# Editing a minibinder against COP9 signalosome complex subunit 9

The target is COP9 signalosome complex subunit 9 from Candida glabrata.

Target sequence: MDSYKTQWLTSEGDERVRCELLAFGTVEDLERGTLNAQDRNVLVKLSILNYVYGKQVVTFDALLKNYAQAGIELTDNDIEMILLELCNHGIMDVSIDSVAREVKVLQLSRYRDVYCGERELLVVNPTKVITNIEIIDTLQAYSDKL

Starting binder sequence: GNEELLRVIGRLLEKIERALDREPELAHDAFWAIPQAIFAMFVPEDAEAILREIRREYPRIWRRFERRRQ

The predicted pose of the binder on its target:
């Protein structure tokens, strides 16, 4: 199955918007684009990858706040179930501390698609996508510190 | 793109190796970021091949930090 970005590169109209959201977007971008219920549920799950990216530890409160800003009210159990599903699919490896209400991100094995400026973004906020430049800059910053 | 990423990773791995004893927490944080970047930029098959190559070339880094994941 082709990635959402691969599909996005060759799609137009409503399908282009759908693939853009699923490749690069988060639930906040639903303000400017529409998905059916099934795809919306997929985007809810994929959004957590953006919220944990670059972090070794993230709190349930930080995750819940990100979803709440998009008008999505989740519970601690909902967060745990999303994380477990992503782990079961081999997308991430985490350690969940339900008492401390923290998540240790041990590995992200399959991430979101990386936006490299290939086409204009129609509905996704360009200031919040993960780019190839940002990834390289992050590694260079570590190199500079060492 | 991907060639630039691999060059940056190579230079970073050399610096991590030199810093393992001197600044182990910073070296750990830097190393943790490398697989994340590879999986973000490469399809999974290629990402796994690159990580196997890195593991082969930098076994001290891998042994040092693989134990911490237990």

Nothing here is measured in a lab: every structure and every outcome is a computed prediction.

## Trial 1: F39→A

Binder F39, on helix 2, rests against target S109. Would we expect F39→A to bind less well than the parent sequence, meaning the best design so far?

Result: Yes, weaker binding is predicted, and F39 stays. Alanine still reaches S109, but binder W32 shifts toward target L106, losing G54, K55 and its hydrogen bond to the V105 backbone. The ring at 39 may help seat the whole helix.

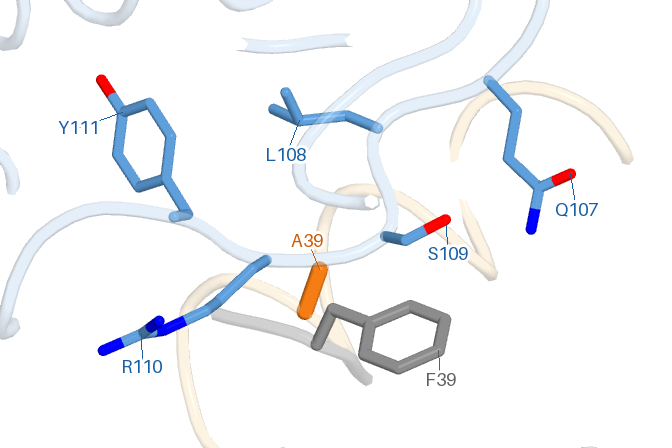
F39→A, with the old side chain in gray, the new one in orange and target Q107 through Y111 in blue. Dashes in these pictures mark polar contacts in a single prediction; the description keeps to bonds found in a majority of the models.

## Trial 2: F39→K

Does F39→K, which puts a flexible, charged chain in place of the ring beside target S109, improve affinity over the parent sequence?

Result: No, predicted affinity falls, and the edit is dropped. Lysine finds no lasting partner, and binder W32 loses the same contacts as before. Length alone seems a poor substitute for an aromatic face.

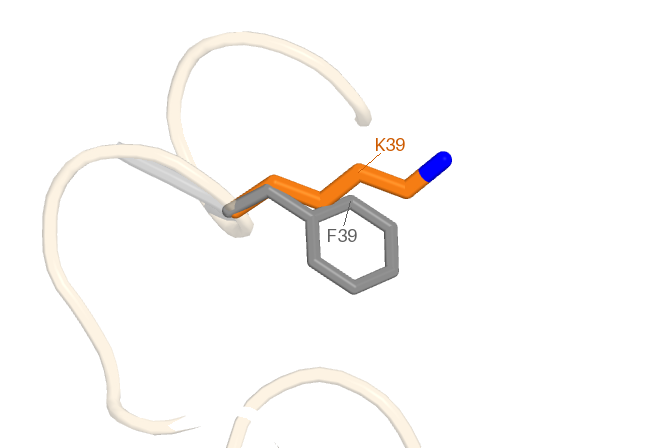
F39→K, with the old binder laid onto the new pose and no target residue near enough to draw.

## Trial 3: R22→S

Binder R22, on helix 1, only grazes target L146. Which binds more strongly, R22→S or the parent sequence?

Result: Neither; they look equivalent in prediction, and R22 stays. Serine makes no stable contact, which suggests that the long arginine contributes little to the interface.

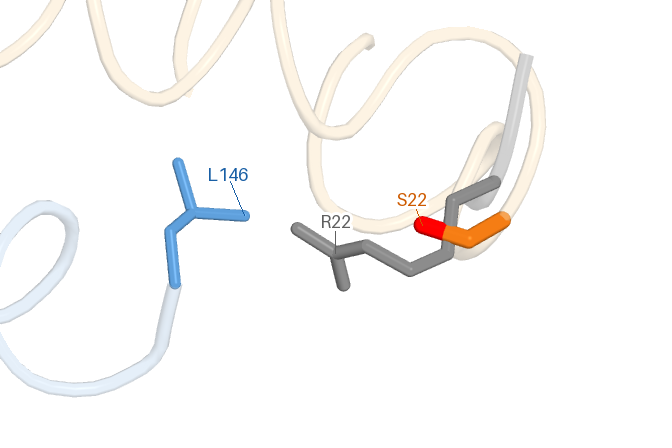
R22→S near target L146.

## Trial 4: H28→Y

Binder H28, on helix 2, brushes target Q56. Should we anticipate weaker binding from H28→Y than from the parent sequence?

Result: No, better binding is predicted, and Y28 is carried forward. Tyrosine settles against Q56, probably because its larger ring spans a gap that histidine leaves open.

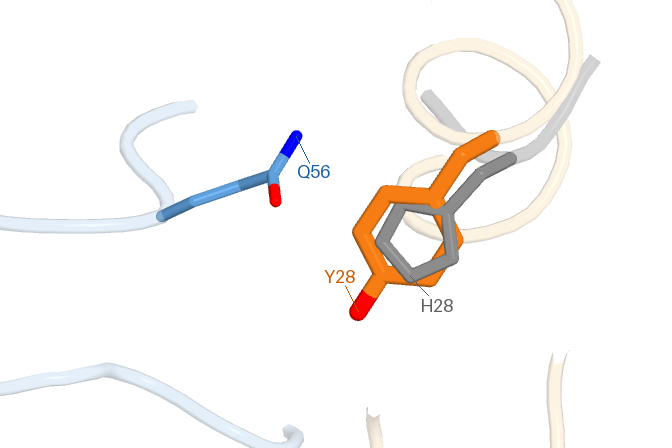
H28→Y beside target Q56.

## Trial 5: W32→F/P35→V/F39→Y

On binder helix 2, W32 lies against target G54, K55, Q56 and V105 and hydrogen-bonds to the V105 backbone. Binder P35 skims target Q107 and L108, while binder F39 meets target S109. Does W32→F/P35→V/F39→Y enhance affinity over the parent sequence?

Result: Yes, predicted affinity rises, and all three edits are kept. F32 retains target K55, Q56 and V105, V35 has no steady partner, and Y39 spreads across target Q107, L108 and S109. Binder R69 gains a salt bridge to target D93, while binder Q36 leaves L108. Replacing proline may also steady the helix, but this trial cannot divide the credit.

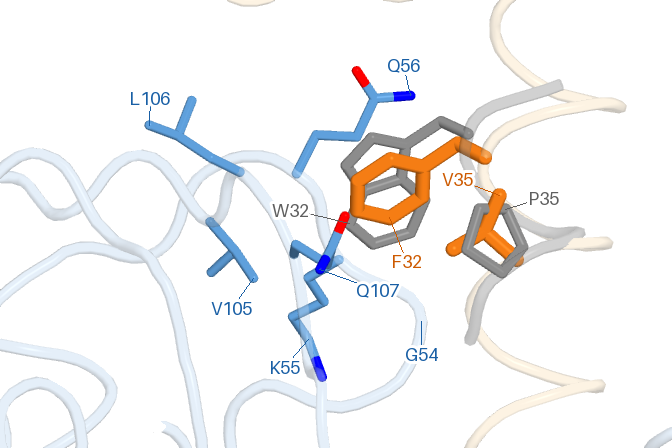
W32→F/P35→V with target G54 through Q56 and V105 through Q107.

## Trial 6: A40→E

Binder A40, on helix 2, sits against target Y111. How does A40→E rank against the parent sequence?

Result: The parent sequence is predicted to bind far more strongly and is retained. Glutamate hydrogen-bonds to target Y53 and contacts Y111 and I135. However, binder Q36 trades target Y53 and the G54 backbone for a hydrogen bond to Y111, and binder P44 loses target R110. Burying a charge and displacing Q36 probably cost more than the new bonds repay.

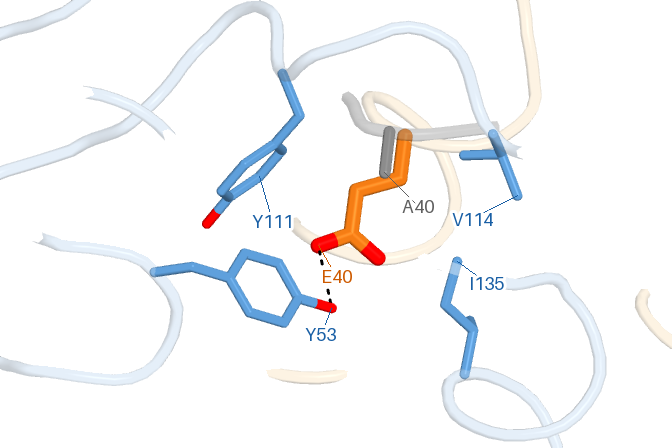
A40→E among target Y53, Y111, V114 and I135.

## Trial 7: A30→H/F32→A/A40→Y

Along binder helix 2, A30 meets target Y142, F32 covers target K55, Q56 and V105, and A40 meets target Y111. Would we expect A30→H/F32→A/A40→Y to bind less well than the parent sequence?

Result: Yes, much weaker binding is expected, and none is kept. H30 bonds to the target Y142 backbone, and Y40 reaches widely, including to target Y53, R112 and I130. Yet A32 loses contact, binder Y28 leaves target Q56, and binder L26 leaves target Y142 and K145. The missing ring, crowding at the former alanines, or both could be responsible.

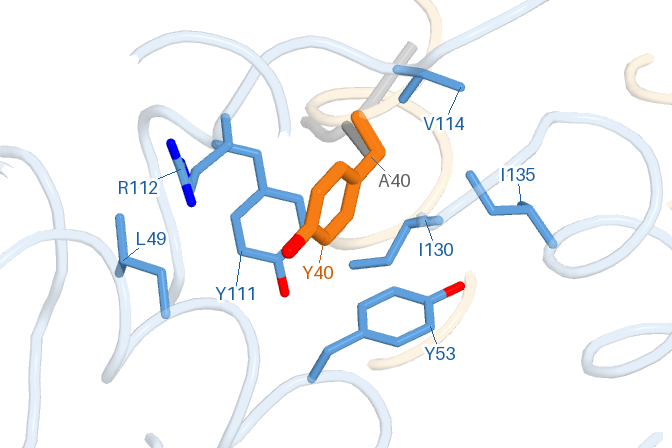
A40→Y among target Y53, Y111, R112, V114, I130 and I135.

## Trial 8: L26→I/A27→V/Q36→Y

On binder helix 2, L26 nestles against target Y142, K145 and L146, and A27 grazes L146. Binder Q36 touches target Y53 and hydrogen-bonds to the G54 backbone. Does L26→I/A27→V/Q36→Y raise affinity above that of the parent sequence?

Result: No, computed affinity drops sharply, and the edits are discarded. I26 keeps only target L146, and V27 holds nothing. Y36 lies against target Y53, L108, Y111 and I135 but lacks the backbone bond. Binder F32 and Y39 lose target Q56 and Q107, respectively. Either the lost bond or the altered packing may matter.

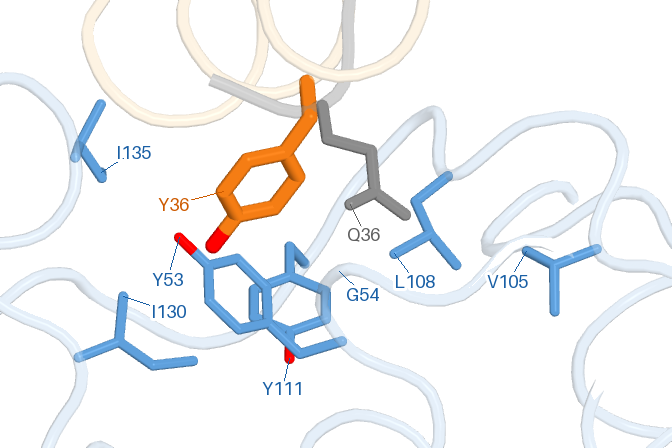
Q36→Y with target Y53, G54, L108, Y111 and I135.

## Trial 9: Y39→R

Binder Y39 lies along target Q107, L108 and S109. Which is the stronger binder, Y39→R or the parent sequence?

Result: The parent sequence is predicted to be stronger, so Y39 remains. Arginine adds a hydrogen bond to Q107 but gives up L108. As the alanine and lysine edits also suggest, this surface seems to prefer a flat ring.

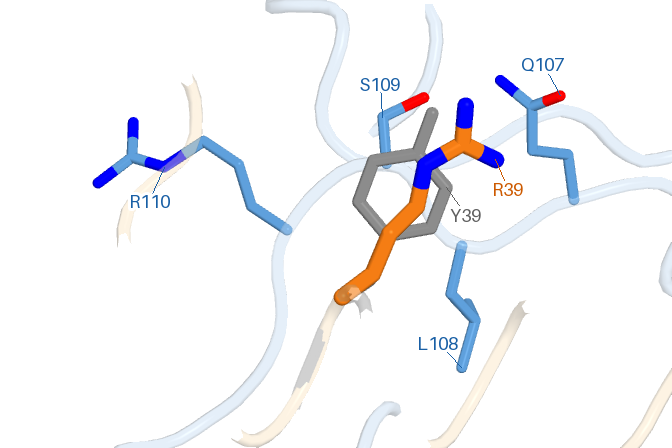
Y39→R beside target Q107 through R110.

## Trial 10: F32→W

Binder F32 contacts target K55, Q56 and V105. Should F32→W, restoring the starting residue, bind less well than the parent sequence?

Result: Yes, weaker binding is predicted, and F32 stays. Tryptophan adds target G54, but binder Q36 loses target Y53 and its bond to G54. Binder R69 exchanges its salt bridge with target D93 for a bond to the L106 backbone. The larger ring may unsettle its neighbors.

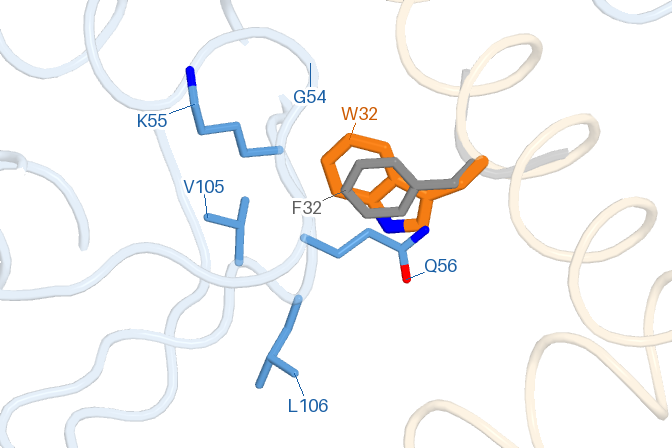
F32→W with target G54, K55, Q56, V105 and L106.

## Trial 11: R69→L

Binder R69, on helix 4, forms a salt bridge with target D93 and a hydrogen bond with Q107. Does R69→L show greater affinity than the parent sequence?

Result: No, modelled affinity is diminished, and R69 is retained. Leucine merely brushes target L106. Its nonpolar side chain can make neither of arginine's interactions, which likely explains the loss.

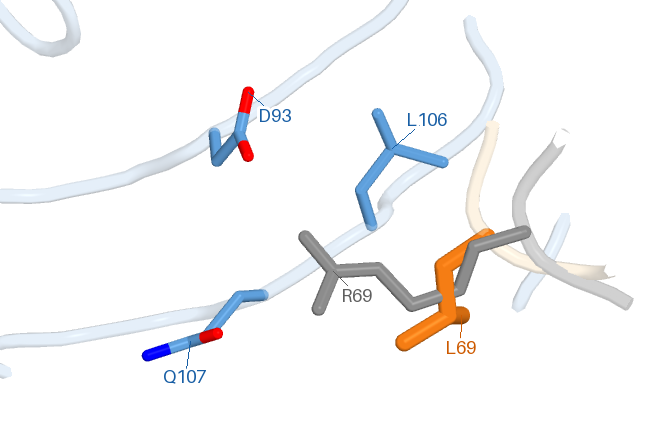
R69→L near target D93, L106 and Q107.

## Trial 12: F65→Y

Binder F65, on helix 4, makes only glancing contact with target L106. Between F65→Y and the parent sequence, which binds more strongly?

Result: The variant is predicted to be stronger and becomes the parent sequence. Y65 hydrogen-bonds to target Q107 and the L106 backbone, and binder F32 now reaches L106 too. The added hydroxyl apparently anchors a ring that is already well placed, with little extra bulk.

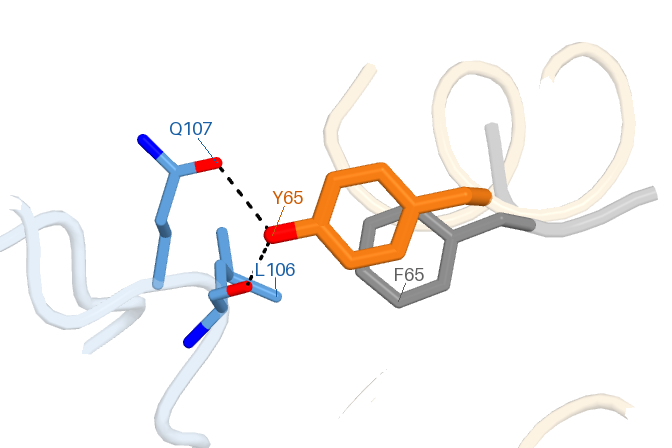
F65→Y beside target L106 and Q107.

## Trial 13: G1→M/F32→W/Y39→R

Binder G1, in the opening loop, has no lasting target contact. Binder F32 touches target Q56, V105 and L106, and binder Y39 covers target Q107 through S109. Would we anticipate weaker binding from G1→M/F32→W/Y39→R than from the parent sequence?

Result: Yes, far weaker binding is predicted, and nothing carries forward. M1 stays unengaged, W32 loses target L106, and R39 bonds to target Q107 but loses L108. Binder Y65 also loses its hydrogen bonds. The edits at 32 and 39 each fared worse alone in the previous parent sequence, so their costs plausibly combine.

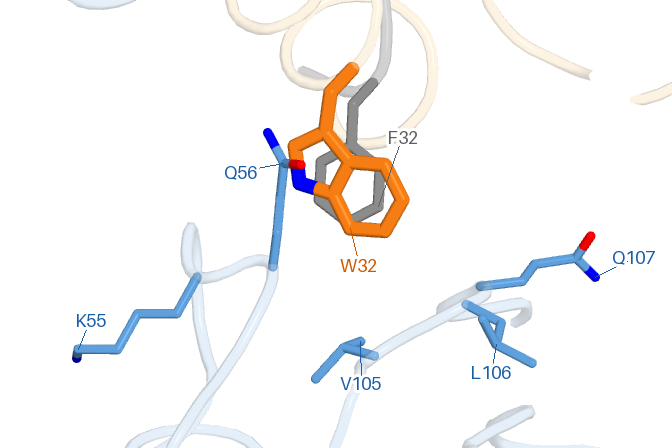
F32→W with target K55, Q56 and V105 through Q107.

## Trial 14: L26→F/I34→V/R69→V

On helix 2, binder L26 meets target Y142, K145 and L146, and binder I34 skims target L139. Binder R69 engages target D93 and Q107. Does L26→F/I34→V/R69→V improve on the affinity of the parent sequence?

Result: No, predicted affinity is greatly reduced, and all three are dropped. F26 and V34 preserve their predecessors' contacts, but V69 only grazes target L106. Binder F32 loses L106, and binder Y65 loses its hydrogen bonds. Damage to the polar contacts of helix 4 is a likely contributor, consistent with R69→L, though the other edits may share the blame.

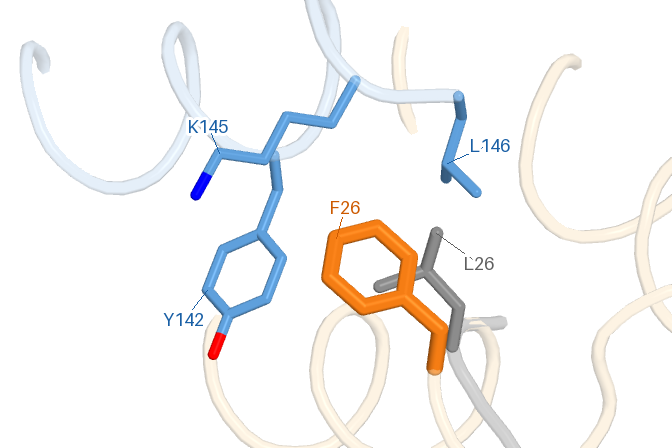
L26→F against target Y142, K145 and L146.

## Trial 15: M41→F

Binder M41, on helix 2, fits among target V114, N132 and I135. Which holds the target more tightly, M41→F or the parent sequence?

Result: The parent sequence does, in prediction, so M41 stays. Phenylalanine touches the same residues, but binder L5 loses target I136. Flexible methionine may adapt to this site better than a rigid ring.

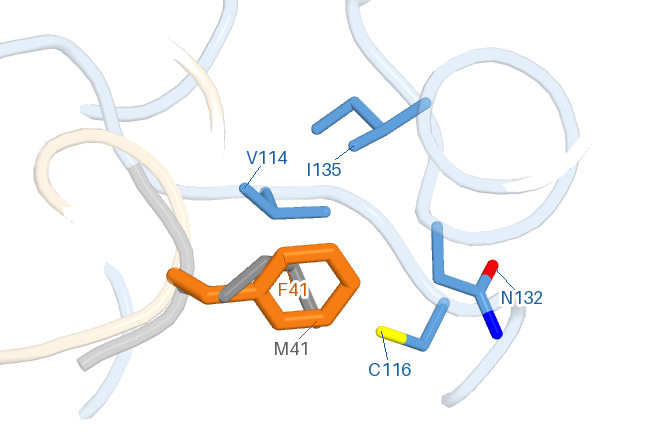
M41→F among target V114, C116, N132 and I135.

## Trial 16: F32→W

With Y65 now in the binder, F32 rests on target Q56, V105 and L106. Would we expect F32→W to bind less well than this parent sequence?

Result: Yes, much weaker binding is predicted, and F32 again remains. Tryptophan adds target G54 and K55 and hydrogen-bonds to the V105 and L106 backbones, while binder R69 takes over the packing against L106. These contacts do not explain so large a loss.

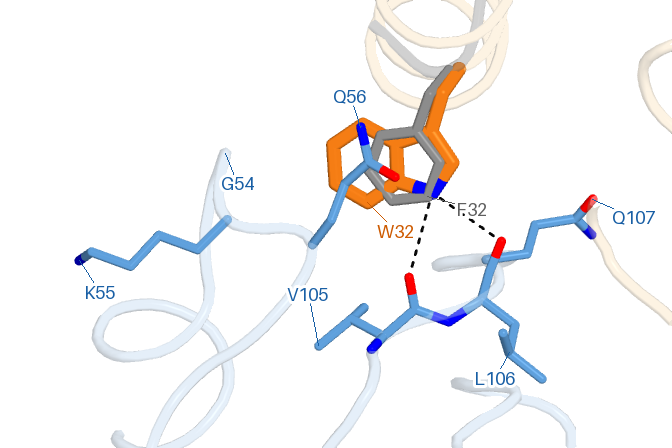
F32→W beside target G54 through Q56 and V105 through Q107.

## Trial 17: L26→I/A37→F/P44→D

Binder L26 contacts target Y142, K145 and L146. Binder A37, on helix 2, lightly meets target Y53, I135 and L139, and binder P44, on helix 3, leans on target R110. Does L26→I/A37→F/P44→D enhance affinity over the parent sequence?

Result: No, computed affinity falls steeply, and the edits are set aside. F37 presses against target Y53, I135, T138 and L139, and D44 forms a salt bridge with target R110. But I26 again loses target Y142, and binder L5 and V35 lose target I136 and Q107, respectively. Bulk at 37 or altered branching at 26 could spoil the fit; no edit is isolated here.

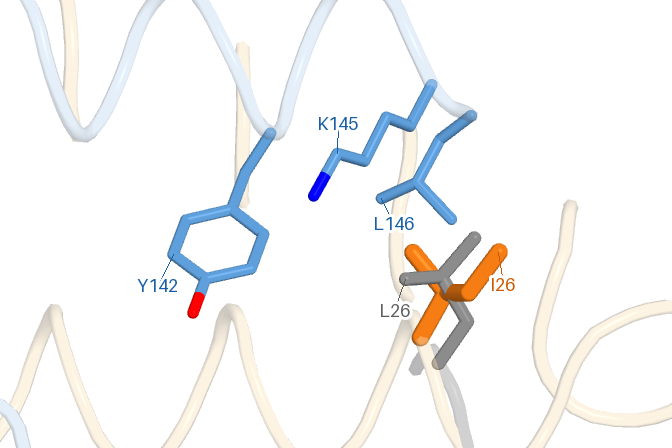
L26→I near target Y142, K145 and L146.

## Trial 18: V8→K

Binder V8, on helix 1, touches target L139. How does V8→K rank against the parent sequence?

Result: Their predicted binding is comparable, and V8 stays. Lysine lies along target I136 and hydrogen-bonds to Q140, and binder K15 gains a bond to target S143. Binder E4 and L5 both lose I136, so gains and losses seem to cancel.

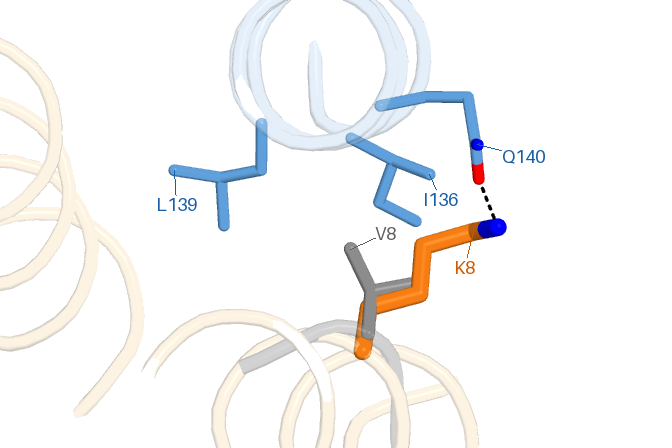
V8→K with target I136, L139 and Q140.

## Trial 19: A37→H

Binder A37 sits just within reach of target Y53, I135 and L139. Should we expect A37→H to bind less well than the parent sequence?

Result: Yes, weaker binding is predicted, and A37 is kept. Histidine hydrogen-bonds to Y53 and contacts I135, but binder L5 loses target I136, as in the variant containing F37. A larger side chain here may wedge the surfaces apart.

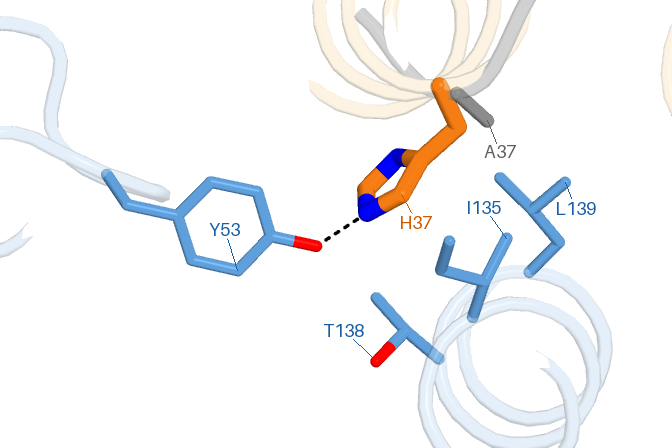
A37→H among target Y53, I135, T138 and L139.

## The final design

The best design carries H28→Y/W32→F/P35→V/F39→Y/F65→Y, from trials 4, 5 and 12. It is predicted to bind far better than the start, with a confidently modelled interface.

Final binder sequence: GNEELLRVIGRLLEKIERALDREPELAYDAFFAIVQAIYAMFVPEDAEAILREIRREYPRIWRRYERRRQ

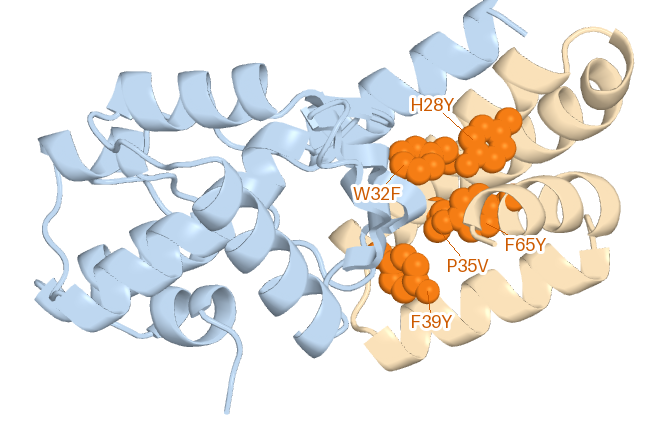
The final complex, with the target in pale blue, the binder in pale orange and the side chains that differ from the start as orange spheres.

## What does this target want from a binder?

Along the target's Q56 loop and V105 through S109, the predictions favor aromatic side chains on binder helix 2: tyrosine at 28, phenylalanine at 32 and a ring such as tyrosine at 39. Beside them, they favor well-placed polar groups. Binder Y65 bonds to target Q107 and the L106 backbone, binder R69 pairs with target D93, and binder Q36, never edited alone, bonds to the target G54 backbone.

Along target N132 through L146, the modelled interface is largely nonpolar, using binder L5, I9, L12, L26 and flexible M41, with small alanines at 30 and 33. Of these, only M41 is tested alone. Binder positions 8 and 22 appear more forgiving, accepting lysine and serine, respectively.

The predictions argue against giving the binder tryptophan at 32, a nonaromatic residue at 39, a nonpolar one at 69, phenylalanine at 41, or larger side chains in place of A37 and A40. Several such edits add contacts and still fare worse, so the predictions generally favor modest additions that leave neighboring interactions intact.